# Reading a Nanobody Interface, One Substitution at a Time

The target is an ArnR1-like winged helix-turn-helix domain-containing protein from the archaeon *Methanobrevibacter arboriphilus*. Domains of this family commonly bind DNA.

Target sequence: MDIKKDFHNEISFIKAGKYRSLIISDINDKFKTPTEISKSLKIPMRETSRALKELKDHDILEVLDETVKKGRLYKLTPKGFEILKILKNNKYF

The binder is a nanobody, a single antibody domain of 117 residues, numbered here sequentially along the chain.

Starting binder sequence: QVQLQESGGGLVQPGGSLRLSCAASGSISGADAVGWYRQAPGKQREPVAISYSEKYISYAEPVKGRFTISRDNAQNKVYLQMNSLKPEDTAVYYCWLRFKALGRSSWGQGTQVTVSS

Co-folded model of the target and the binder:
Amino acid sequence: MDIKKDFHNEISFIKAGKYRSLIISDINDKFKTPTEISKSLKIPMRETSRALKELKDHDILEVLDETVKKGRLYKLTPKGFEILKILKNNKYF
Amino acid sequence: QVQLQESGGGLVQPGGSLRLSCAASGSISGADAVGWYRQAPGKQREPVAISYSEKYISYAEPVKGRFTISRDNAQNKVYLQMNSLKPEDTAVYYCWLRFKALGRSSWGQGTQVTVSS
């Protein structure tokens, strides 16, 4: 994965969303459901689900088992871990 | 399709340690993710540890600091070192591999871990 080619585009994408960086940081190296994220960050479920879909579409996080219908677990991808490292180093939190 | 077989489970006292092994029938070097899941009686199967590489590892919160996932690509094995075991860790443990480029994943048959006095 060549994160350097996508650095500016992905950082711009994350900054354009109200909750995107917060969700990445909240998941970190854990497995979380949308409900857990919504409760932890105090973000409405609709906004949480929307941001999760956007982050998933950018390959920043993934669903562990797409066949699970209720209580889907999300985790960061390798790309997501690299983005989290960049966000921390540049104090986007 | 790669077949997986776990071993190393058993009965252990609280505070004890076990090392689970997962032998793969073929090369695991093409797997983008390796992991361990567990299922306690009456509960859903849950992830315990998932590794994309030594650098990118996720653990379930209850096991962080006590469990360590690793792999040996040369021997086609995945391991789970389980320290400071608690009764809550009692479950059947399943090895899991994903080959994302092939759209495939494989599950092991499971090995029982029982933590009891």

The site on the target combines a loop (D29, K30, F31), neighbouring strand and loop residues (E62, L64, L73, K75) and a helix (P78, F81, E82). It is a greasy patch ringed by charges of both signs. In the starting design, the binder's P47 and I50 cover F31 and L64, while its second loop, CDR2, supplies most other contacts: Y52 near E62, K75 and P78, Y56 against P78, F81 and E82, and S58 beside F31 and K75. From CDR3, R98 pairs with E62.

Structures and binding effects in this document are all computed, not observed. Each mutant is compared with the parent, meaning the best design so far; a mutant predicted to be better becomes the next parent.

## 1. Y52→S

Does Y52→S make this binder a better binder? No, it is predicted to be a far worse one, so the parent stays.

Y52, in CDR2, hydrogen-bonds to the target's E62 and K75 and lies against K75, T77 and P78. S52 loses all of that and touches F31 instead, in a shifted pose. Elsewhere, the binder's K55 loses its salt bridge with E82, and its D32 ends up near E62, another negative charge. Serine is probably too small to replace the tyrosine's contacts here.

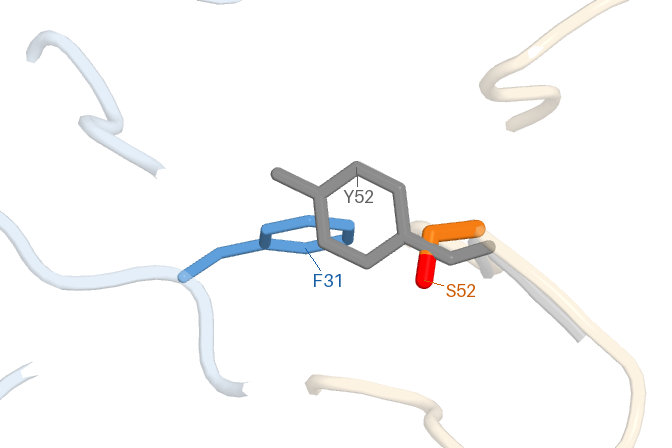
Y52→S, with the old binder laid onto the new pose: old side chain gray, new one orange, target residue F31 blue. Each close-up shows one of several predicted models, with close polar atoms joined by dashes; the description keeps to bonds found in a majority of the models.

## 2. Y59→W

Is Y59→W tolerated without loss of affinity? Yes, and affinity is even predicted to improve. W59 is carried forward in the new parent.

Residue 59 sits in CDR2, where its backbone hydrogen-bonds to the backbone of the target's D29. That bond is the same with either side chain. Nearby, the binder's A60 loses contact with F31, while E61 gains contact with K30. These changes don't clearly explain the gain; tryptophan's larger aromatic surface may contribute.

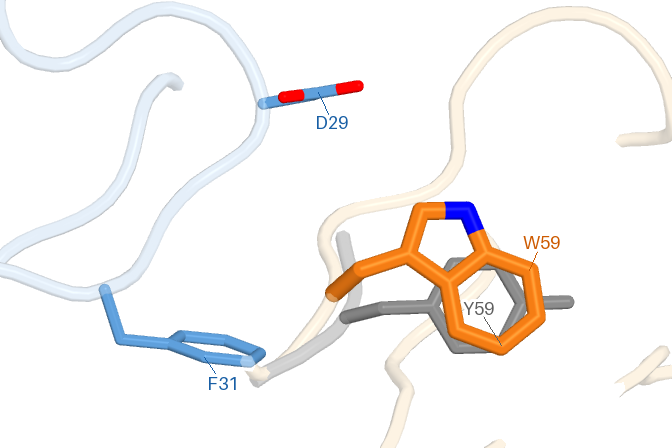
Y59→W, with the target's D29 and F31.

## 3. L102→E

Please excuse the basic question, but what does L102→E do to affinity for the target? It is predicted to leave it alone, and the parent stays.

L102 is in CDR3 and has no steady contact with the target. Neither does E102. Swapping a greasy side chain for a negative one is a drastic chemical change, but it probably matters little where the target is out of reach.

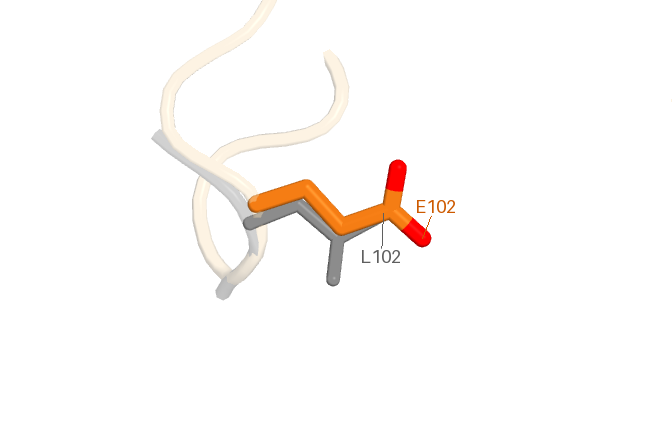
L102→E, with no target residue close enough to be drawn.

## 4. R98→H

Is the effect of R98→H on affinity positive, negative, or null? Null, by prediction, so the parent keeps R98.

In CDR3, R98 forms a salt bridge with the target's E62. H98 makes no steady contact, and the binder's Y52 also loses its hydrogen bond to K75. Losing both without a predicted penalty suggests that this salt bridge adds little in this parent, although the contacts alone would have suggested a cost.

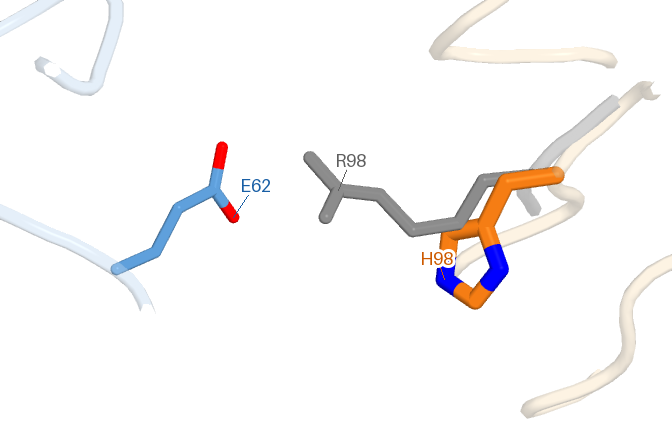
R98→H, with the target's E62.

## 5. Y52→H + W59→Y

Does Y52→H + W59→Y make this binder a better binder? No, it is predicted to be no different, and the parent stays.

Both residues are in CDR2. H52 keeps the hydrogen bonds to the target's E62 and K75 and the contact with P78, but no longer lies against K75. Y59 restores the original residue and keeps the backbone bond to D29. Nearby, A60 touches F31 again and E61 forms a salt bridge with K30. Histidine, also polar and aromatic, may be a fair stand-in for tyrosine at 52, but the pair can't show what each substitution does alone.

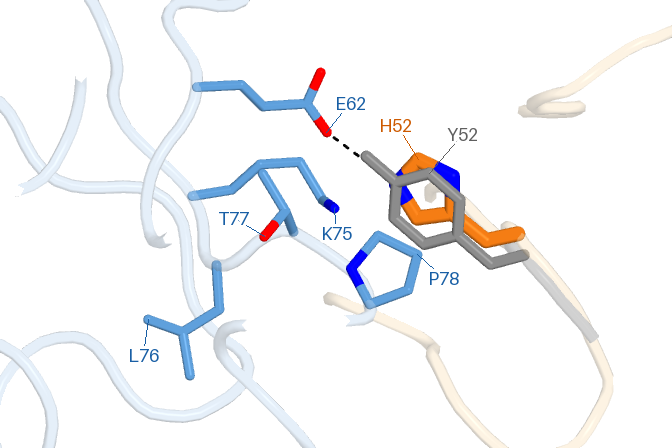
Y52→H, with the target's E62, K75, L76, T77 and P78.

## 6. Y56→I + W59→K

Is Y56→I + W59→K tolerated without loss of affinity? No, a large loss is predicted. The parent stays.

Y56, in CDR2, rests against the target's P78, F81 and E82 and hydrogen-bonds to E82. I56 still reaches P78 and F81 but gives up E82, and the binder's K55 loses its salt bridge with that same residue. K59 keeps the backbone bond to D29. Isoleucine can't form a side-chain hydrogen bond, which may be part of the cost; how much belongs to K59 is unknown.

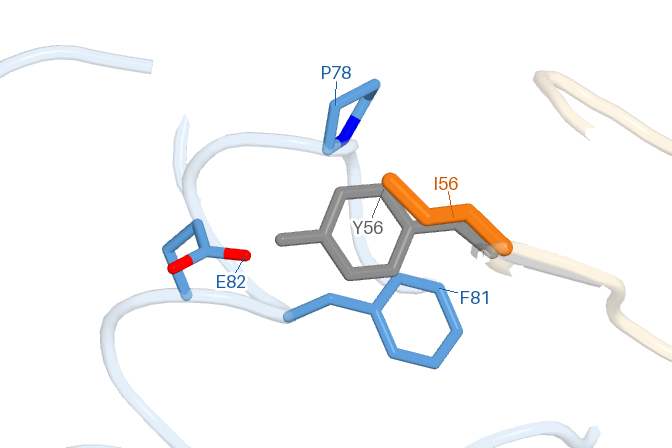
Y56→I, with the target's P78, F81 and E82.

## 7. S58→I

Please excuse the basic question, but what does S58→I do to affinity for the target? It is predicted to reduce it sharply, so S58 stays.

S58, in CDR2, touches the target's F31 and K75. I58 touches both and adds D29, K30 and F81. More contacts, then, yet a much poorer prediction. The contacts don't explain this; perhaps a bulky, greasy side chain is poorly suited to a spot with so many charged neighbours.

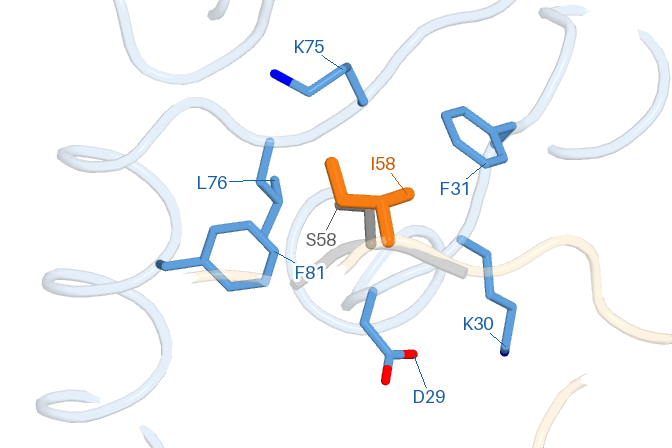
S58→I, with the target's D29, K30, F31, K75, L76 and F81.

## 8. Y56→G

Is the effect of Y56→G on affinity positive, negative, or null? Negative, and strongly so by prediction. The parent keeps Y56.

Glycine has no side chain to take over the tyrosine's contacts with the target's P78, F81 and E82, or its hydrogen bond to E82. The mutant's arrangement can't be modelled reliably, so its new contacts are unknown. The likeliest reason for the loss is simply the missing aromatic side chain.

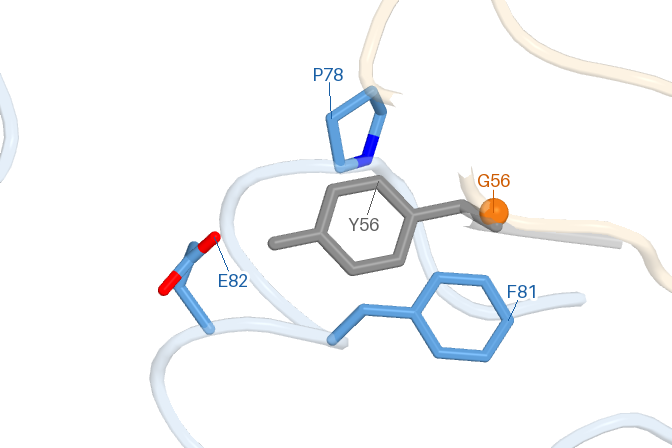
Y56→G, with the mutant laid onto the earlier design's pose, beside the target's P78, F81 and E82.

## 9. A33→L + Y52→S

Does A33→L + Y52→S make this binder a better binder? Yes, it is predicted to. L33 and S52 join W59 in the new parent.

A33, in CDR1, makes no steady contact; L33 lightly touches the target's E62, L64 and K75. Over in CDR2, S52 gives up the tyrosine's hydrogen bonds and keeps only a slight touch on P78. The K55 salt bridge with E82 goes too. Y52→S alone looked far worse in the starting design, so the larger, greasier L33 may be compensating, but A33→L isn't tested alone and W59 is now present as well.

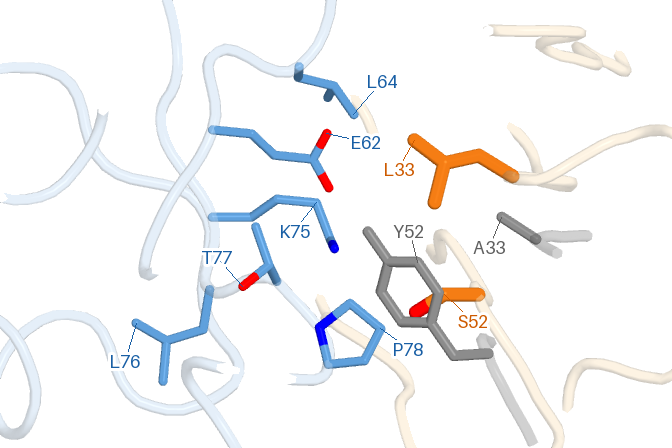
Y52→S and A33→L, with the target's E62, L64, K75, L76, T77 and P78.

## 10. I57→V + S58→V

Is I57→V + S58→V tolerated without loss of affinity? No, affinity is predicted to drop, and the parent stays.

In CDR2, V57 makes the same light contacts with the target's D29 and F81 as I57 did. V58 behaves like the isoleucine tried there earlier: it keeps F31 and K75 and adds D29, K30 and F81. Again, extra contact brings no predicted benefit. Replacing a polar side chain with a greasy one at 58 may be the problem, though two substitutions are made together.

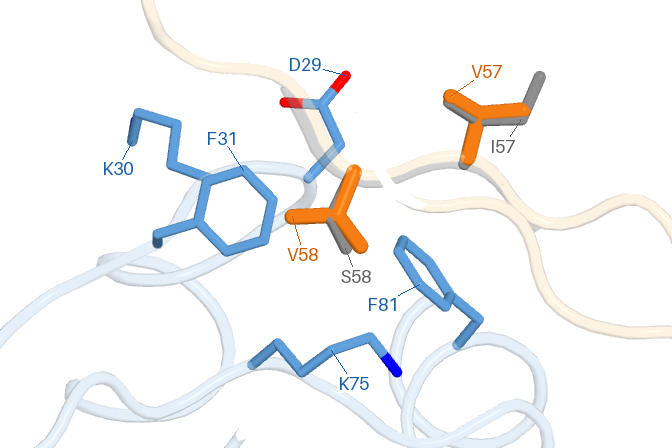
S58→V and I57→V, with the target's D29, K30, F31, K75 and F81.

## 11. S58→D + R98→S

Please excuse the basic question, but what does S58→D + R98→S do to affinity for the target? It is predicted to reduce it greatly. The parent stays.

The parent's S58 touches the target's F31 and K75, and its R98 pairs with E62. Neither new side chain can be placed reliably, so there are no new contacts to interpret. An acid at 58 could suffer from the negative charge of nearby D29, but the pair doesn't separate that from the loss of R98.

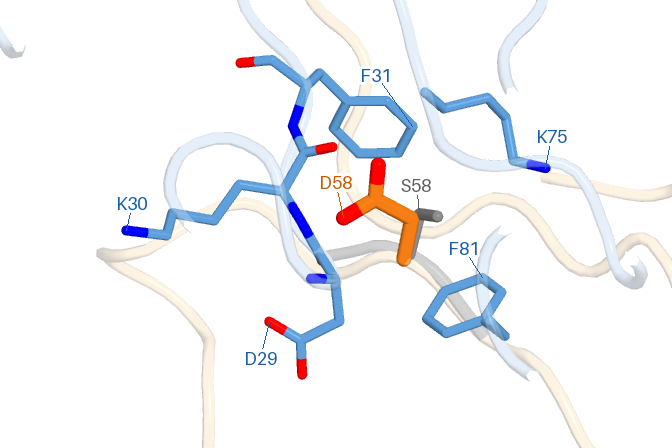
S58→D, with the mutant laid onto the earlier design's pose, beside the target's D29, K30, F31, K75 and F81.

## 12. Y56→D

Is the effect of Y56→D on affinity positive, negative, or null? Negative, according to the prediction, so Y56 stays.

D56 touches only the target's F81, losing P78, E82 and the hydrogen bond to E82. The binder's S52 now rests against P78, which doesn't make up for it. Aspartate is smaller than tyrosine, not aromatic, and carries the same charge as E82, so it is probably a poor match for this helix.

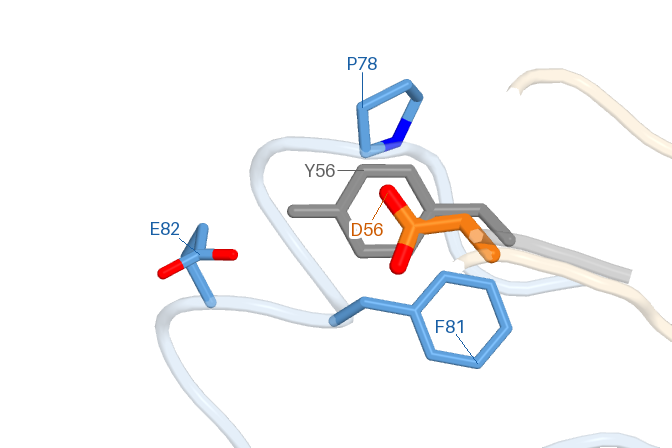
Y56→D, with the target's P78, F81 and E82.

## 13. S58→R

Does S58→R make this binder a better binder? No, a far worse one is predicted, and the parent stays.

On paper R58 gains a lot: a hydrogen bond to the backbone of the target's F31, contact with F31 and L73, and a salt bridge with E36. But the pose shifts, and the binder's P47 loses F31, L64 and L73. L33 and S52 pick up some contact with this patch. Arginine is probably too large for the space serine occupies in the parent's pose.

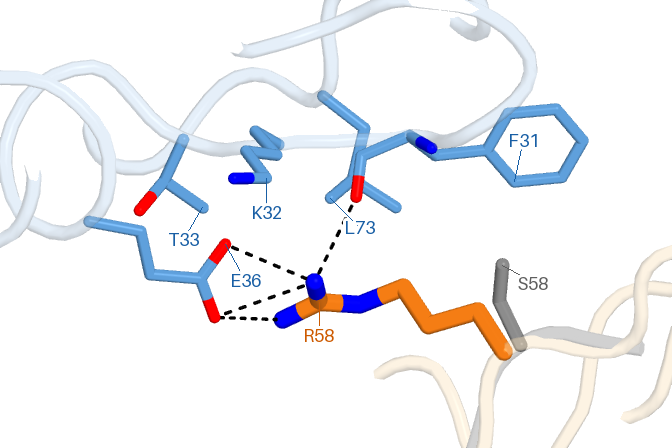
S58→R, with the old binder laid onto the new pose, beside the target's F31, K32, T33, E36 and L73.

## 14. W59→E

Is W59→E tolerated without loss of affinity? No, some is predicted to be lost. W59 remains in the parent.

In this parent W59 lies against the target's D29 as well as bonding to it through the backbone. E59 keeps the backbone bond but brings a negative charge close to D29, and the binder's K64 loses contact with that residue. New hydrogen bonds, from S52 to K75 and from R98 to the backbone of V63, don't rescue the prediction. Repulsion between like charges is a plausible reason.

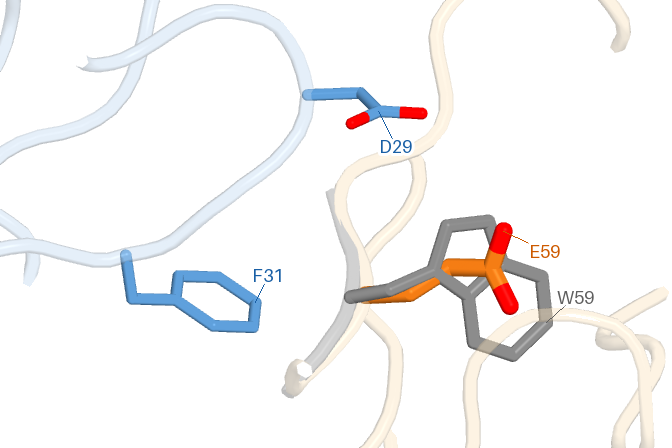
W59→E, with the target's D29 and F31.

## 15. S52→M + R98→F

Please excuse the basic question, but what does S52→M + R98→F do to affinity for the target? It is predicted to reduce it severely, so the parent stays.

M52 makes fuller contact than S52, reaching the target's K75, T77 and P78. F98 gives up the salt bridge with E62 and finds no steady contact, while S58 loses K75. Losing R98's charge may hurt, yet R98→H looked neutral in an earlier parent, so the blame can't be assigned.

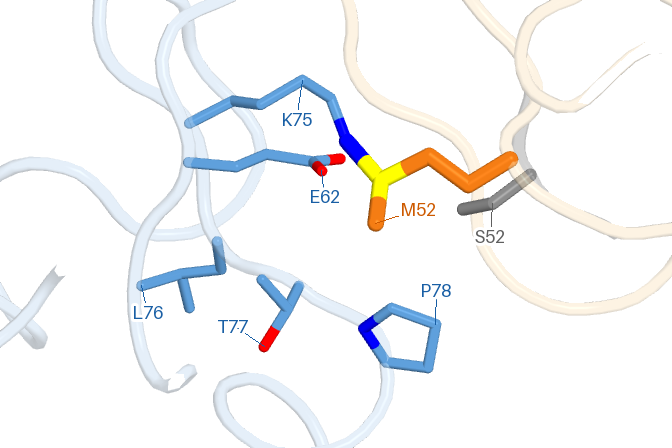
S52→M, with the target's E62, K75, L76, T77 and P78.

## 16. L33→I + W59→Y

Is the effect of L33→I + W59→Y on affinity positive, negative, or null? Negative, with a large predicted loss. The parent stays.

I33 still brushes the target's E62 and L64 but no longer reaches K75. Y59 keeps the backbone bond to D29 while its side chain loses contact there. I50 gains K75 just as S58 loses it. These are modest changes for so large an effect, and the contacts don't fully explain it.

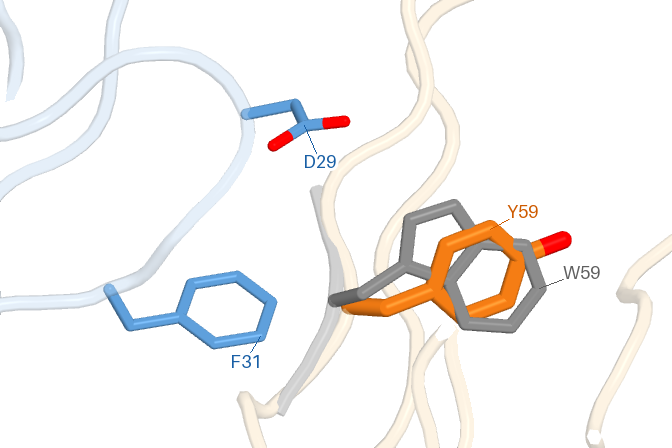
W59→Y, with the target's D29 and F31.

## 17. W59→Y

Does W59→Y make this binder a better binder? No, a worse one is predicted, and W59 stays.

With L33 left in place, the contact changes at Y59 match those of the previous mutant: the backbone bond to the target's D29 survives, the side-chain contact with D29 goes, and K75 passes from S58 to I50. The smaller aromatic ring probably covers less of the target. As the predicted loss is milder than before, L33→I seems to add a cost of its own.

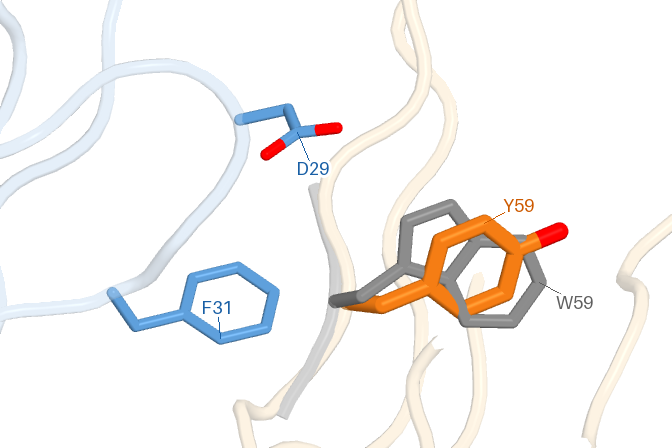
W59→Y, with the target's D29 and F31.

## 18. Y56→R + W59→F

Is Y56→R + W59→F tolerated without loss of affinity? No, much of it is predicted to be lost, and the parent stays.

R56 still touches the target's P78 and F81, and trades the hydrogen bond to E82 for a salt bridge. F59 keeps the backbone bond to D29 but not the side-chain contact, and S58 loses K75. Opposite charges at 56 and E82 evidently don't secure a good prediction here, perhaps because the aromatic ring at 56 is gone; F59 may share the blame.

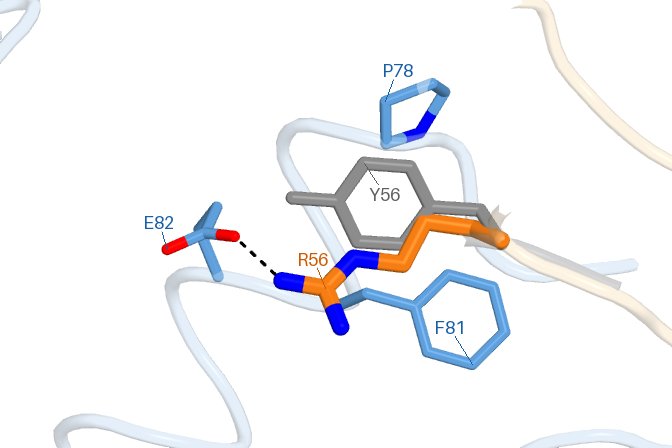
Y56→R, with the target's P78, F81 and E82.

## The best design

The overall best is the parent that carries A33→L, Y52→S and Y59→W. It is predicted to be far better than the starting design.

Final binder sequence: QVQLQESGGGLVQPGGSLRLSCAASGSISGADLVGWYRQAPGKQREPVAISSSEKYISWAEPVKGRFTISRDNAQNKVYLQMNSLKPEDTAVYYCWLRFKALGRSSWGQGTQVTVSS

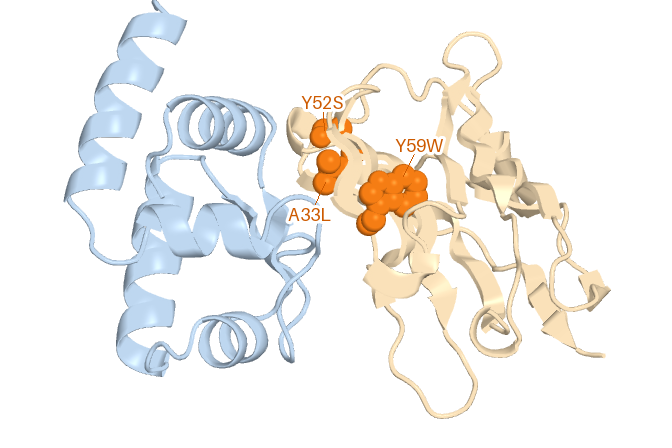
The whole final complex, target pale blue and binder pale orange, with the side chains that differ from the start as orange spheres.

## What this target wants from a binder

The predictions favor a large aromatic side chain at both ends of CDR2's contact surface. At 56, tyrosine serves the target's P78, F81 and E82; glycine and aspartate fare worse alone, and isoleucine and arginine fare worse in pairs. At 59, tryptophan beside D29 is favored over tyrosine and glutamate; lysine and phenylalanine appear only in losing pairs.

Between them, position 58 favors a small, polar serine. Isoleucine and arginine are predicted to be much worse alone, and valine and aspartate do poorly in combination, even though several of these add contacts. Contact alone is a poor guide here.

Positions 33 and 52 are best considered together. Leucine at 33 with serine at 52 is favored once W59 is present, whereas serine at 52 alone is not favored in the starting design.

P47 and I50 cover the greasy patch of F31 and L64 and are untested, so keeping them is the cautious choice. R98 pairs with E62, but its value is uncertain: histidine looks neutral, while serine and phenylalanine appear only in losing pairs. Position 102 seems free to vary, on the evidence of one substitution.

What to avoid, then, is an acid beside D29 or E82, bulk at 58, and the loss of the aromatic ring at 56.